The target is an archaeal Lrp/AsnC family transcriptional regulator.

Target sequence: MDERDWKIIELLNRNARISNIEIAKNLGISEGTVRHRIQKMLNDGVIRNFTVSLGSGALTSIILVKVRTEDSSKVLLELRRRFDEIYELSGSYDFSVRIIAQKLDQVNKAADAIRSISGVKETDTLIRLV

Starting nanobody binder, numbered sequentially: QVQLVESGGGLVQAGGSLRLSCAASGFTFSRRPMWWYRQAPGKEREWVAAISSSGRDTWYADSVKGRFTISRDNAKNTVYLQMNSLKPEDTAVYYCNVVVPINTYDFEEYWGQGTQVTVSA

All structures and binding outcomes here are computed predictions, not measurements.

## Mutant 1

How does Val99→Met/Pro101→Gln alter the way the binder recognises the target?

Result: Predicted recognition improves, and both CDR3 mutations are kept. Met99 lies against target Arg81 and Arg82, as valine did, while Gln101 loses proline's faint contacts. The pose shifts: binder Tyr37, Trp47 and Arg56 gain contacts, while Pro33 and Thr104 lose some. Neither mutation can be credited alone.

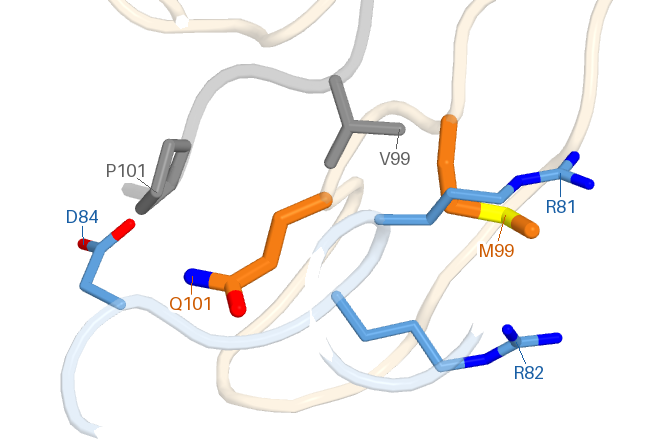
Val99→Met/Pro101→Gln near target Arg81, Arg82 and Asp84, with old side chains gray, new ones orange and target residues blue. Each close-up shows one of several predicted models, with close polar atoms joined by dashes; a bond that most other predictions lack is treated as absent in the text.

## Mutant 2

What is the binding outcome of Arg56→His/Asp106→Asn?

Result: Predicted binding is severely impaired, with no reliable pose. In CDR2, Arg56 hydrogen-bonded to the backbone of target Leu42; in CDR3, Asp106 formed a salt bridge with target Lys109. Histidine has less reach and asparagine no charge, so either could be responsible.

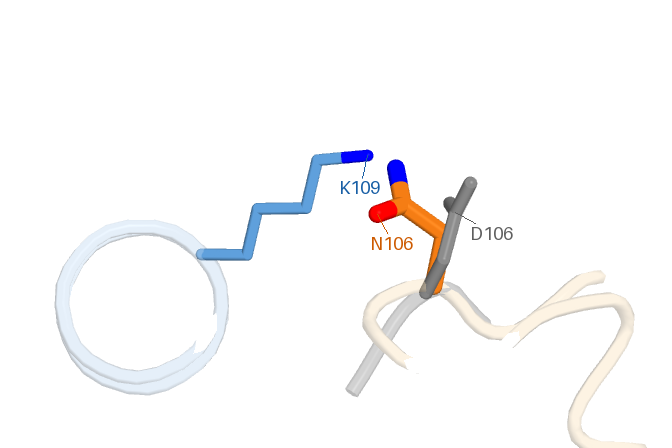
Asp106→Asn by target Lys109, overlaid on the earlier pose.

## Mutant 3

Where does Tyr105→Arg land relative to the best design so far?

Result: Far below it, with no dependable pose predicted. CDR3's Tyr105 nestled among target Phe83, Ile99, Ile100, Gln106, Lys109 and Ala110, hydrogen-bonding to the Ile100 backbone. A flexible, positive side chain probably suits this largely hydrophobic pocket poorly.

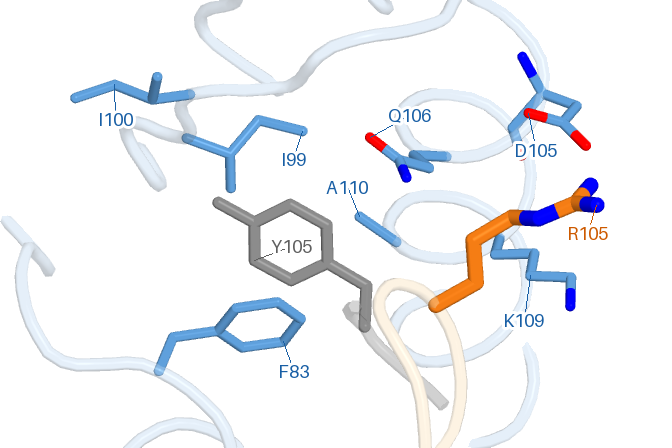
Tyr105→Arg among target Phe83, Ile99, Ile100 and Lys109, overlaid on the earlier pose.

## Mutant 4

How does Thr104→Val/Asp106→Leu/Glu109→Val affect recognition?

Result: Predicted recognition worsens sharply, leaving the pose uncertain. Thr104 touched target Gln106, while Asp106 and Glu109 paired with target Lys109 and Arg81 respectively. Hydrophobic replacements cannot make those salt bridges, a plausible cause of the drop.

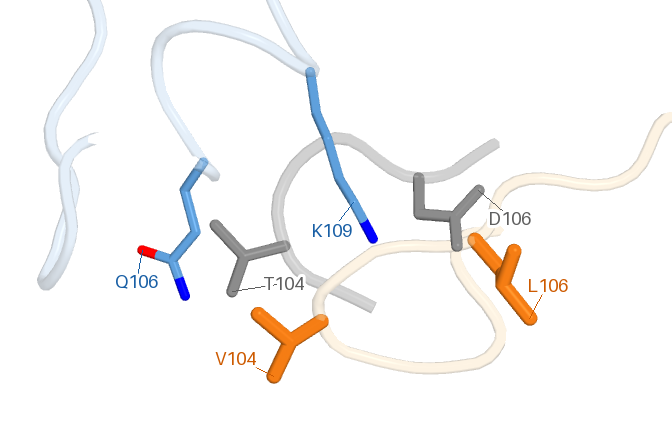
Thr104→Val/Asp106→Leu by target Gln106 and Lys109, overlaid on the earlier pose.

## Mutant 5

What does Pro33→Ile/Trp59→Tyr/Tyr105→Leu do to binding?

Result: Modelled binding is greatly impaired, and no convincing pose emerges. Pro33 in CDR1 only grazed the target, and Trp59 in CDR2 rested on target Arg80. Leucine lacks Tyr105's ring and hydroxyl, making it a likely suspect, though the other mutations may contribute.

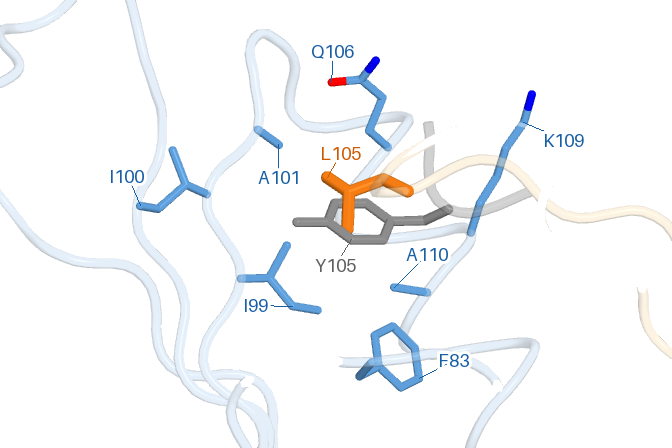
Tyr105→Leu among target Phe83, Ile99, Ile100 and Ala110.

## Mutant 6

Where does Pro33→Phe/Arg56→Ser/Met99→Val stand against the best design so far?

Result: Above it in predicted binding, so all three carry forward. Phe33 packs against target Arg80 and Arg81, which proline hardly reached; aromatic rings stack well on arginines. Ser56 gives up the hydrogen bond to target Leu42, and Val99 keeps methionine's contacts. Binder Asp57 gains a salt bridge to target Arg80 and Trp35 reaches target Glu78, while Tyr37 loses its bond to target Arg81. The credit cannot be divided.

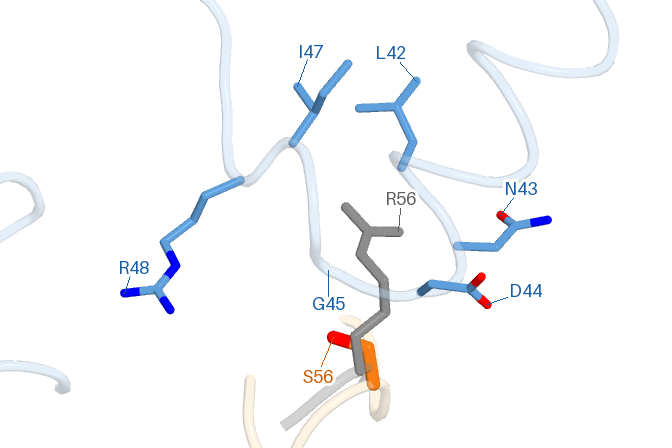
Arg56→Ser near target Leu42, Asn43 and Gly45.

## Mutant 7

How does Asn103→Arg change recognition?

Result: Predicted recognition improves, and the mutation stays. Asn103 in CDR3 had no stable partner, and arginine sits near target Lys109, where like charges should repel. The contacts do not explain this gain.

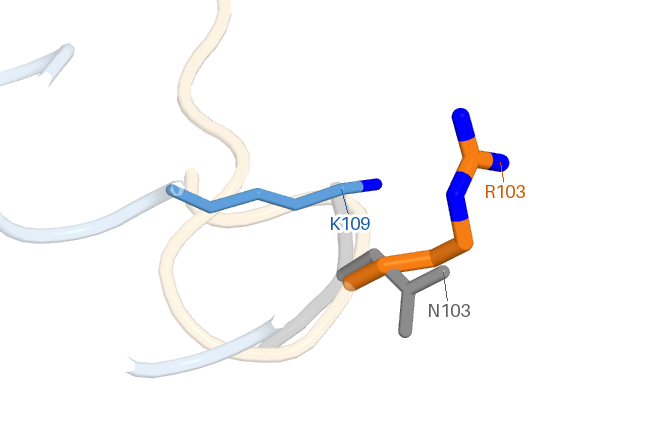
Asn103→Arg near target Lys109.

## Mutant 8

What is the binding outcome of Asn97→Trp?

Result: Predicted binding is heavily impaired, without a trustworthy pose. At the base of CDR3, Asn97 hydrogen-bonded to target Arg81. Tryptophan lacks the amide oxygen that can accept such a bond, and its bulk probably crowds the site.

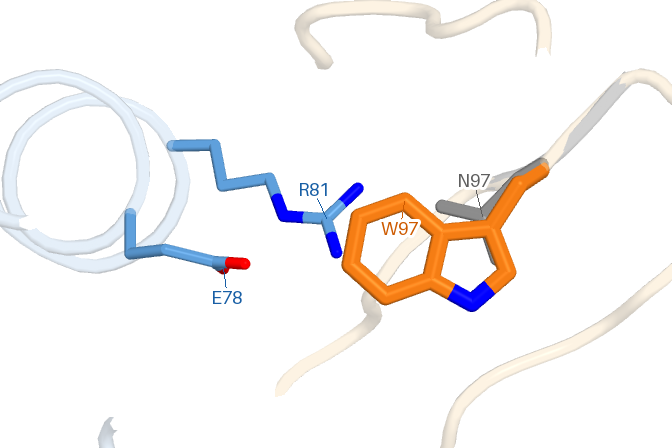
Asn97→Trp by target Glu78 and Arg81, overlaid on the earlier pose.

## Mutant 9

Where does Gln101→Pro land relative to the best design so far?

Result: About on par in the prediction, so glutamine stays. Neither residue holds a lasting target contact, which may explain the tolerance. Binder Asp106 adds some packing against target Lys109, without evident benefit.

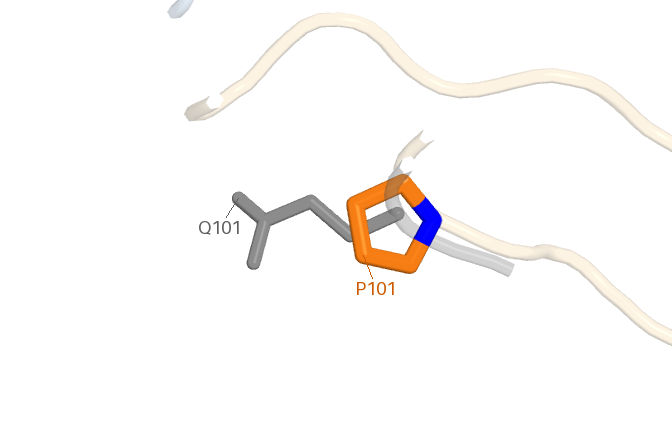
Gln101→Pro, with no target residue close enough to draw.

## Mutant 10

How does Val99→Leu/Arg103→Lys/Phe107→Met alter recognition?

Result: Predicted recognition is much worse. Leu99 retains valine's contacts, and Lys103 has no consistent partner. In CDR3, Phe107 packed against target Arg82, Phe83 and Ala113, whereas methionine merely brushes target Arg81. Binder Tyr105 also loses contact with target Lys109. Despite new packing by binder Ala50 and Asp106, the missing ring seems the likeliest cost.

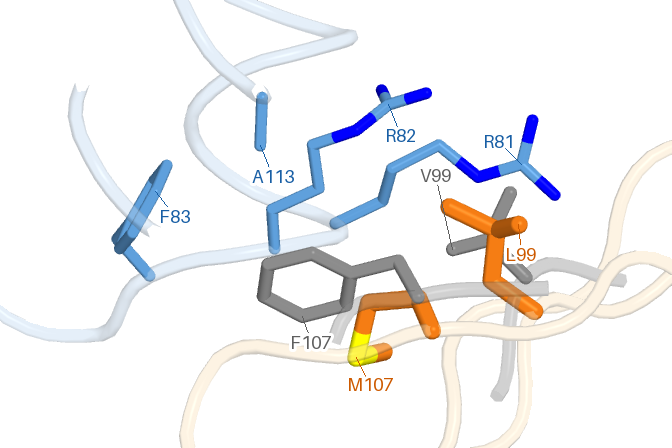
Val99→Leu/Phe107→Met near target Arg81, Arg82, Phe83 and Ala113.

## Mutant 11

What happens to binding with Asn97→Glu/Tyr105→Lys/Phe107→Trp?

Result: Computed binding is badly impaired, and the pose is unresolved. Glutamate could in principle pair with target Arg81, but is longer than asparagine, and tryptophan may overfill Phe107's site. Lys105 brings positive charge to tyrosine's pocket, echoing mutant 3, and might account for the loss alone.

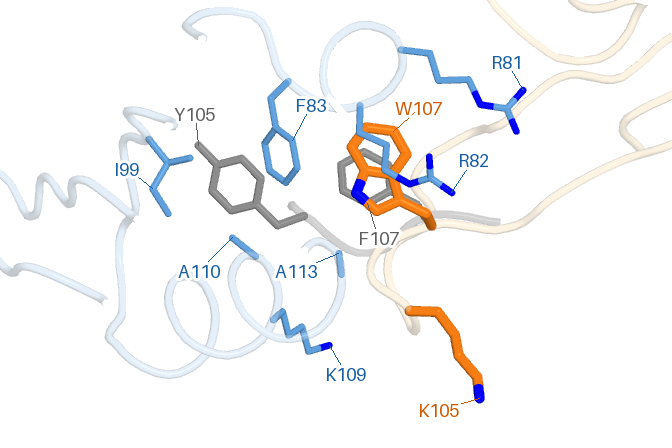
Tyr105→Lys/Phe107→Trp near target Arg82, Phe83, Ile99 and Ala113, overlaid on the earlier pose.

## Mutant 12

Where does Thr104→Leu/Glu109→Arg fall against the best design so far?

Result: Below it in predicted binding. Leu104 still touches target Gln106. Arg109 trades glutamate's salt bridge with target Arg81 for one with target Glu78, but lies close to the positive Arg81 and Arg82 there. Repulsion probably outweighs the new pairing.

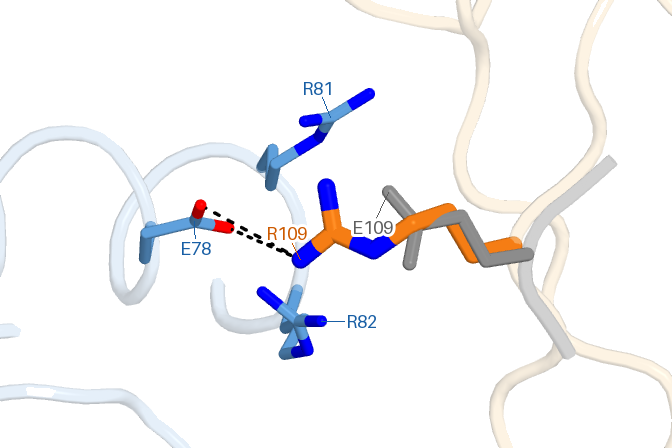
Glu109→Arg near target Glu78, Arg81 and Arg82.

## Mutant 13

How does Ser56→Tyr/Arg103→Lys/Phe107→Gly affect recognition?

Result: Predicted recognition deteriorates greatly, with no credible pose. Ser56 only skimmed target Asn43, and Lys103 preserves arginine's charge. Glycine removes Phe107's side chain entirely, probably leaving a gap beside target Phe83. Mutant 10 also replaced this ring, but both carry Lys103, so the cause remains uncertain.

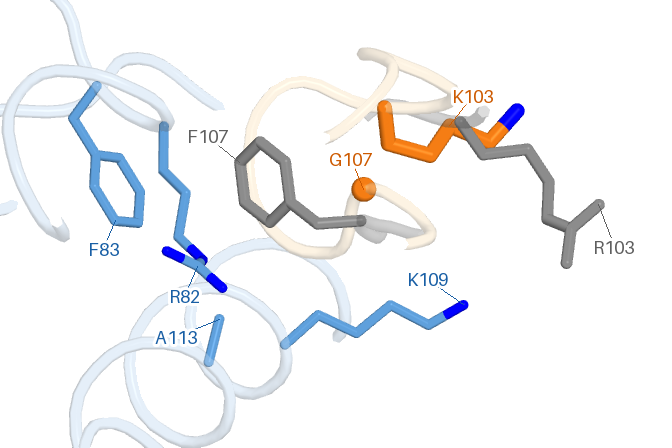
Arg103→Lys/Phe107→Gly near target Arg82, Phe83, Lys109 and Ala113, overlaid on the earlier pose.

## Mutant 14

What is the binding outcome of Thr104→Pro?

Result: Predicted binding is essentially unchanged, and threonine stays. Proline keeps the contact with target Gln106, suggesting that threonine's hydroxyl is dispensable.

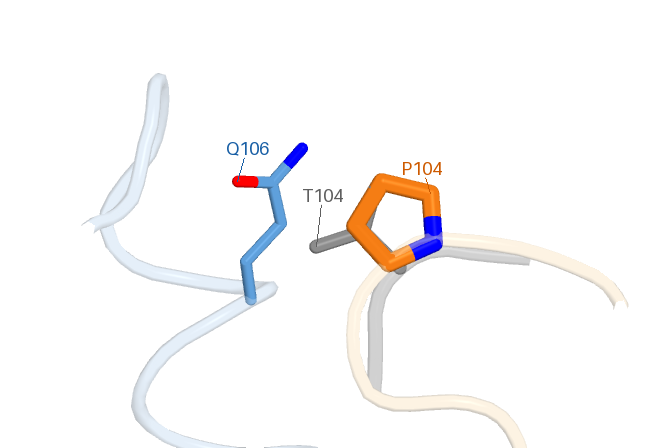
Thr104→Pro beside target Gln106.

## Mutant 15

Where does Ser53→Pro land relative to the best design so far?

Result: Roughly level in the prediction, so serine stays. Neither residue engages the target steadily, and CDR2 appears to tolerate proline's rigidity here.

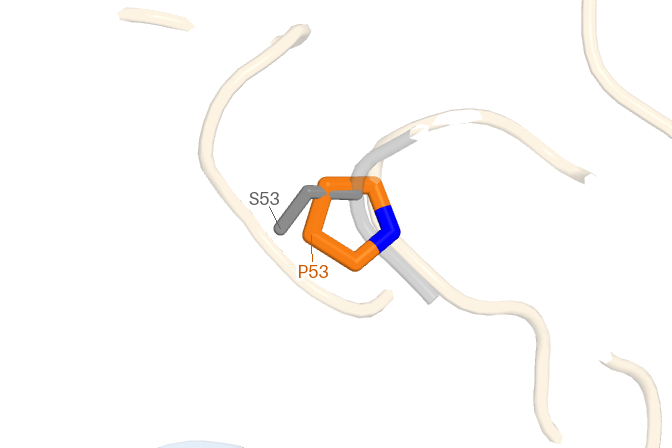
Ser53→Pro, with no target residue close enough to draw.

## What this target wants

The best design overall is mutant 7, carrying Pro33→Phe/Arg56→Ser/Pro101→Gln/Asn103→Arg. It is predicted to bind far better than the start, with a confidently modelled interface.

Final sequence: QVQLVESGGGLVQAGGSLRLSCAASGFTFSRRFMWWYRQAPGKEREWVAAISSSGSDTWYADSVKGRFTISRDNAKNTVYLQMNSLKPEDTAVYYCNVVVQIRTYDFEEYWGQGTQVTVSA

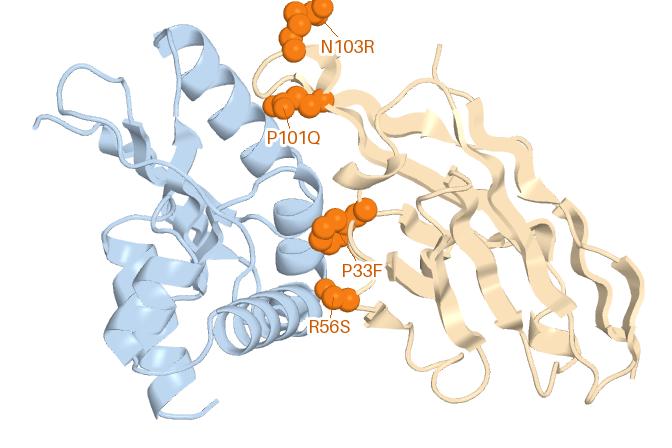
The final complex, with the target pale blue, the binder pale orange and side chains that differ from the start as orange spheres.

The predictions favor a binder that covers the target helix bearing Leu77, Arg80, Arg81 and Arg82. That means aromatic binder residues at 33, 35, 47 and 59, a hydrophobic one such as valine at 99, and hydrogen bonds from Asn97 and Arg32 to the target's Arg81. Acidic binder residues at 57, 106 and 109 complement target Arg80, Lys109 and Arg81 respectively.

They also favor binder Tyr105 in the pocket beside target Ile99 and Ile100, and Phe107 against target Phe83 and Ala113. Binder Arg103 helps for unclear reasons, while positions 53, 101 and 104 tolerate proline.

The clearest things to avoid are a positive charge at binder position 105 and a bulky ring at 97. Combined mutations also caution against replacing Phe107 or removing the negative charges at 106 and 109.